# Nanobody mutations against a CID domain-containing protein

The target is a CID domain-containing protein from Pancrustacea: MAGFTESALSKKLNDLNASQQSIQTLSLWLIHHRKHYAPIVKMWSSEIAKGDEGRQLTLMYLANDVIQNSRKKGPEFNKEFAGVLREAFHVIGGPKLSDKTRKCISRLLQVWEERNVYDKKLVEGFTKAFGEYCFFSYLYLFSLKYTIKYLYL

The starting nanobody, numbered sequentially along the chain: QVQLVESGGGLVQPGGSLRLSCAASGFISNINSMGWYRQAPGKQRELVARFRYFEPPTYADSVKGRFTISGDNAKNTVYLQMNSLKPEDTAVYYCNAETKDLLTGEPTDSYWGQGTQVTVSS

Every structure and binding outcome here is computed, not measured.

## Y53M/L102Y

Predicted affinity after Y53M/L102Y is reduced. In the starting binder, Y53 in CDR2 rests against target Q21, and L102 in CDR3 against target Q20 and Y61. The mutant cannot be placed reliably, so neither mutation can be singled out, and the start remains the working design.

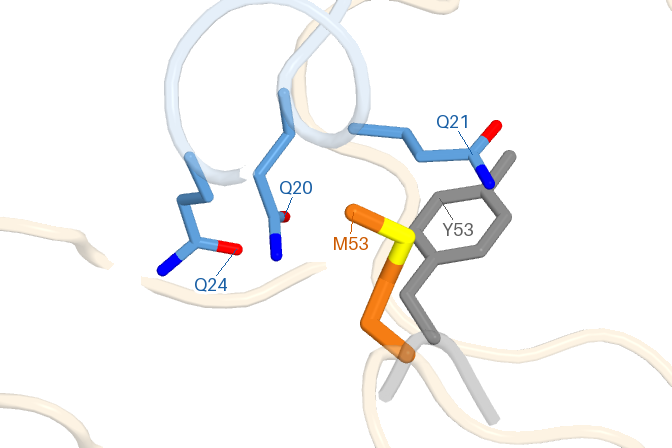
Y53M overlaid on the earlier pose near Q20, Q21 and Q24, with the old side chain gray, the new one orange and target residues blue. Throughout, dashed lines are the polar contacts of just the one model drawn; a bond that most other predictions lack is treated as absent in the text.

## Y53I/L103V

The binder is changed by Y53I/L103V, and predicted binding improves. I53 keeps target Q21 and adds Q20. V103 gives up leucine's packing against target N64 and R107 but still nestles among Y61, L108 and V111, while its backbone hydrogen-bonds to N64 as well as Q68. The shorter side chain may seat the loop better, though the two mutations share the credit. This becomes the working design.

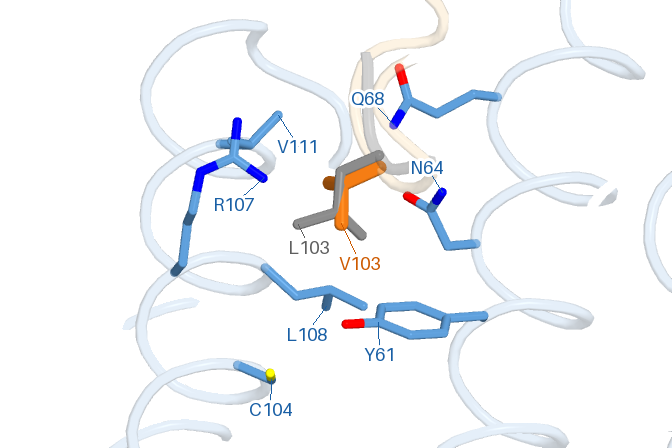
L103V among target Y61, N64, Q68, L108 and V111.

## D101G/V103I

Introducing D101G/V103I sharply lowers predicted affinity, and the mutant is dropped. Glycine removes the CDR3 salt bridge to target R107, while isoleucine adds bulk beside target Y61, L108 and V111. With no trustworthy pose, either could be responsible.

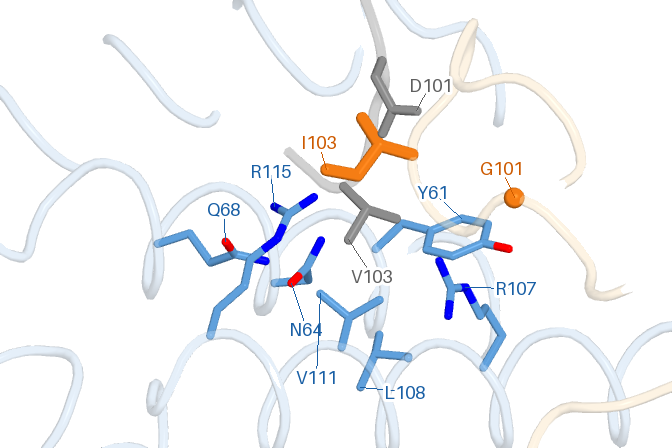
V103I and D101G with target Y61, R107, L108 and V111.

## S29N/E106G

Modelled affinity after S29N/E106G is far lower, with no dependable pose, so neither mutation is kept. S29 in CDR1 hydrogen-bonds to target Q20 backbone to backbone, which asparagine could also do. Glycine cannot replace the salt bridge from E106 in CDR3 to target R115, making E106G the likelier culprit.

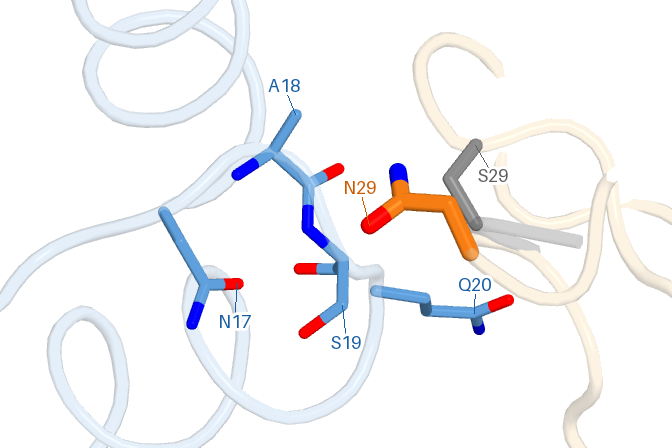
S29N overlaid on the earlier pose near target A18, S19 and Q20.

## F54V/L102V

With F54V/L102V, what follows is stronger predicted binding. Binder F54 lay across target Q24, T25 and L28; valine touches only L28, and neighbouring I53 now reaches Q24. V102 retains target Q20 and Y61 but loses a backbone hydrogen bond to N64. The contacts alone hardly explain the gain, though smaller side chains may fit more comfortably. Both are carried forward.

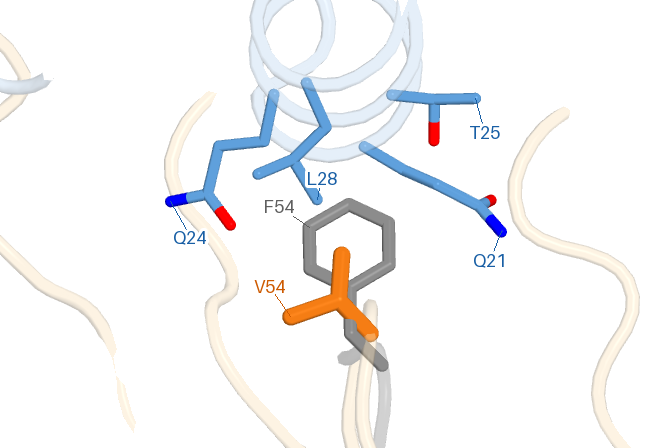
F54V beside target Q21, Q24, T25 and L28.

## S29A/D101G

Introducing S29A/D101G greatly decreases predicted affinity and leaves the pose uncertain. Alanine could in principle keep the backbone bond to target Q20, whereas glycine again forfeits the salt bridge to target R107. Suspicion falls on D101G, and the working design stands.

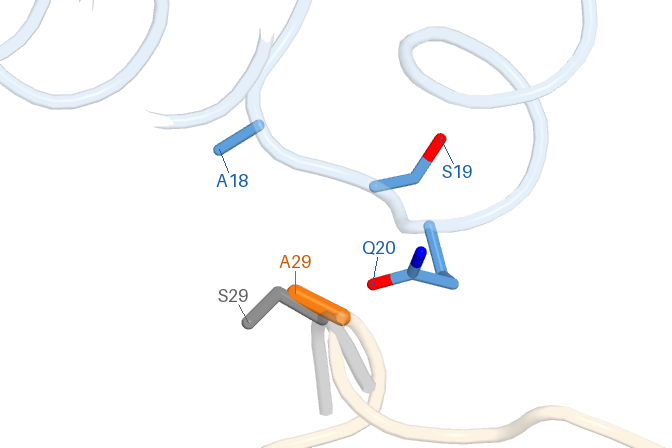
S29A overlaid on the earlier pose near target A18, S19 and Q20.

## K100R

Predicted affinity after K100R is essentially unchanged. This CDR3 lysine leans against target Q20, and with arginine the contact becomes a backbone hydrogen bond. Either long, basic side chain seems acceptable, and lysine stays.

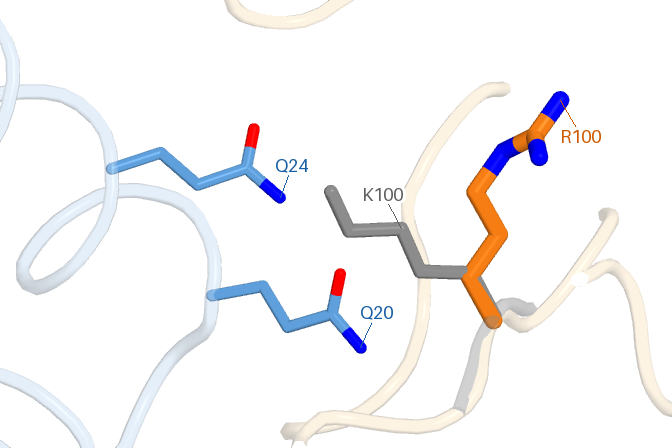
K100R near target Q20 and Q24.

## S29L/D101N

Changing the binder by S29L/D101N severely impairs predicted binding. Leucine brings bulk next to the backbone bond with target Q20. Asparagine keeps aspartate's shape but lacks the charge that pairs with target R107. No credible pose emerges to separate these effects, and both are discarded.

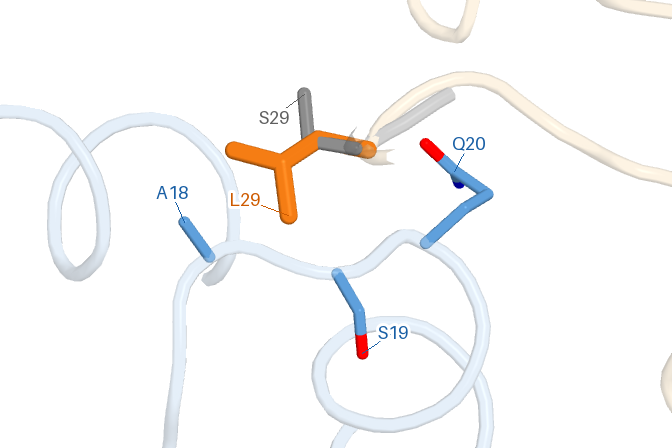
S29L overlaid on the earlier pose near target A18, S19 and Q20.

## D101S

Introducing D101S alone causes a large fall in predicted affinity, again without a reliable pose. Serine is polar but cannot form a salt bridge with target R107. This isolates position 101 and suggests that losing its carboxylate could suffice to explain the earlier glycine and asparagine mutants. D101 stays.

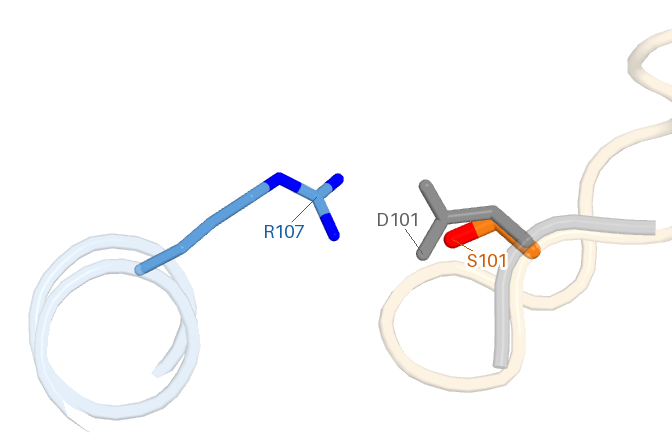
D101S overlaid on the earlier pose beside target R107.

## N32T

Computed affinity after N32T is improved. The CDR1 asparagine only grazed target Q24, whereas threonine sits against target Q20. Binder N30 and the backbone of K100 also gain hydrogen bonds to Q20, while framework N73 loses its packing against target Q21. The small branched side chain probably helps the loops close around Q20, and it joins the working design.

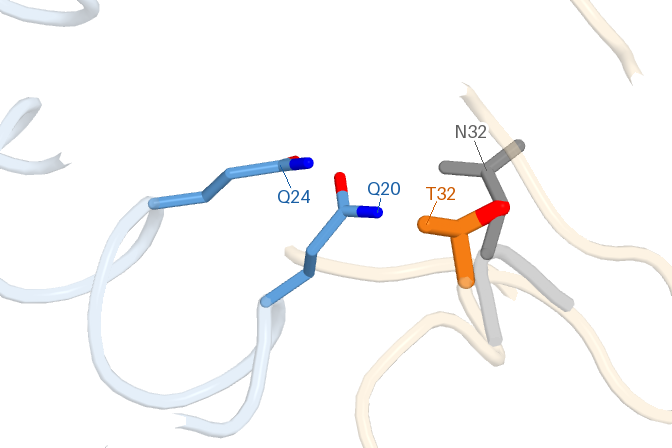
N32T near target Q20 and Q24.

## S29N/V54I

The binder is changed by S29N/V54I, and predicted binding is enhanced. N29 preserves the backbone bond to target Q20 and adds contact with the loop residues A18 and S19. I54 meets target L28 as valine did, offering slightly more hydrophobic surface. Both are kept, their contributions unresolved. Since N29 is tolerated here, E106G looks still more responsible for the S29N/E106G result.

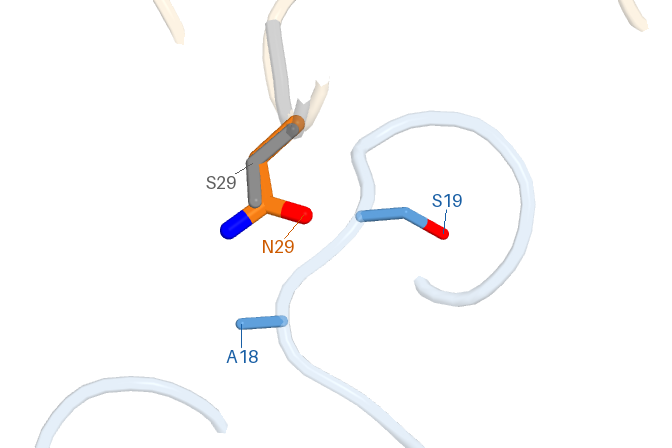
S29N beside target A18 and S19.

## N29T/D101E

Introducing N29T/D101E decreases predicted affinity steeply, so it is set aside. T29 retains target A18 and the Q20 backbone bond but loses S19, and E101 still forms the salt bridge to target R107. Such modest contact changes do not explain so large a drop. Glutamate's extra length may strain CDR3, but the mutations are not tested separately.

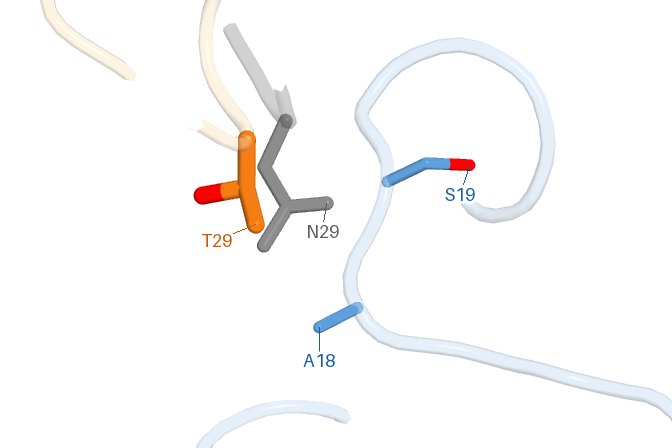
N29T beside target A18 and S19.

## I53E

Modelled affinity after I53E is reduced. Isoleucine fits against target Q20, Q21 and Q24, while glutamate merely brushes Q21 and T25. Binder I31 gains a backbone hydrogen bond to Q21, but N73 loses its own bond to that residue. Glutamines are polar, yet their methylene groups apparently suit a nonpolar partner better than a charged one. I53 remains.

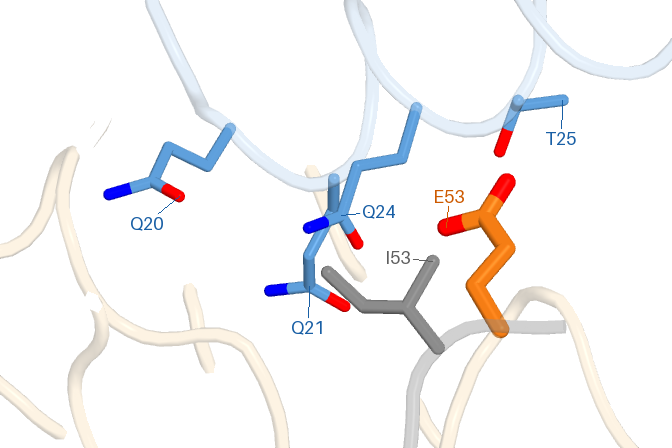
I53E among target Q20, Q21, Q24 and T25.

## V102F/T104E

With V102F/T104E, the predicted consequence is severe impairment, and neither is adopted. Phenylalanine may crowd the space by target Q20 and Y61, as tyrosine may have earlier. In CDR3, T104 contacts target V111 and R115, with a backbone hydrogen bond to the latter; glutamate might pair with the arginine but is a poor partner for valine. Without a convincing pose, these remain guesses.

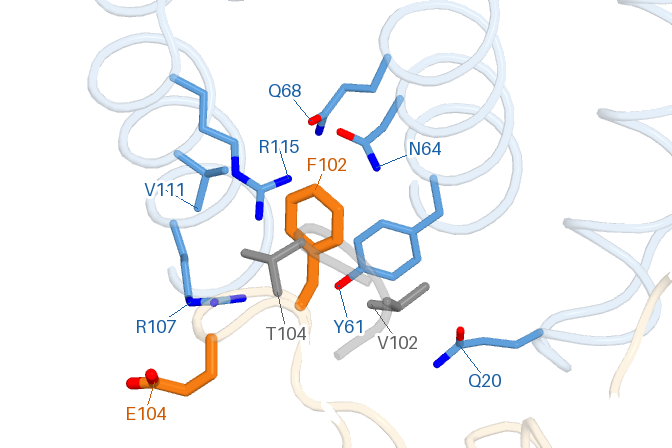
V102F and T104E overlaid on the earlier pose near target Q20, Y61, V111 and R115.

## T32L/V103T

Introducing T32L/V103T greatly weakens predicted binding, and the working design is unchanged. Leucine may be too large beside target Q20, while threonine puts a hydroxyl into the hydrophobic patch of target Y61, L108 and V111. The complex is too uncertain to apportion blame.

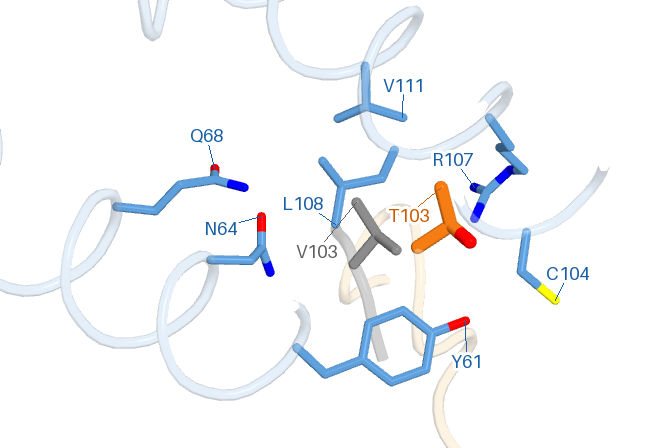
V103T overlaid on the earlier pose among target Y61, L108 and V111.

## What this target wants

The best design carries S29N/N32T/Y53I/F54I/L102V/L103V. It is predicted to bind far better than the start, with a confidently modelled interface.

Its sequence is: QVQLVESGGGLVQPGGSLRLSCAASGFINNITSMGWYRQAPGKQRELVARFRIIEPPTYADSVKGRFTISGDNAKNTVYLQMNSLKPEDTAVYYCNAETKDVVTGEPTDSYWGQGTQVTVSS

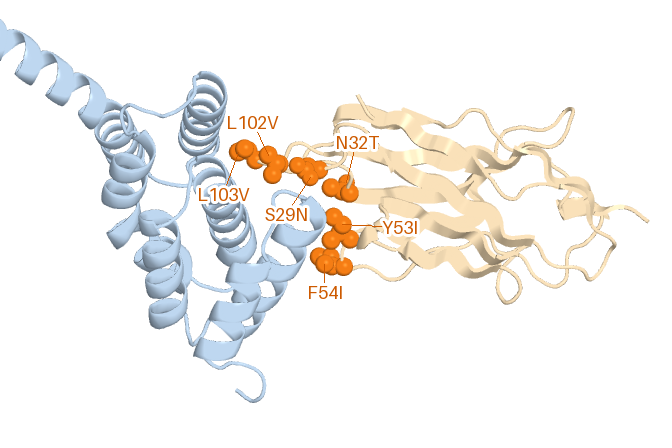
The final complex, target pale blue and binder pale orange, with side chains that differ from the start as orange spheres.

The predictions favor a CDR3 with compact valines at 102 and 103, the first against target Q20 and Y61, the second in the Y61, L108 and V111 patch with its backbone bonded to N64 and Q68. Flanking them, binder D101 pairs with target R107, and E106 with R115, while T104 contacts V111 and R115. The evidence is firmest for aspartate at 101: every mutant replacing it fares far worse in the models.

Elsewhere they favor surrounding target Q20 with binder N29, N30, T32 and K100, and placing branched aliphatic residues at 53 and 54 against the helix from Q20 to L28.

They argue against removing either acid or putting glutamate at 53. Aromatics at 102, glutamate at 104, threonine at 103 and leucine at 32 also look unfavorable, though each appears only alongside another mutation.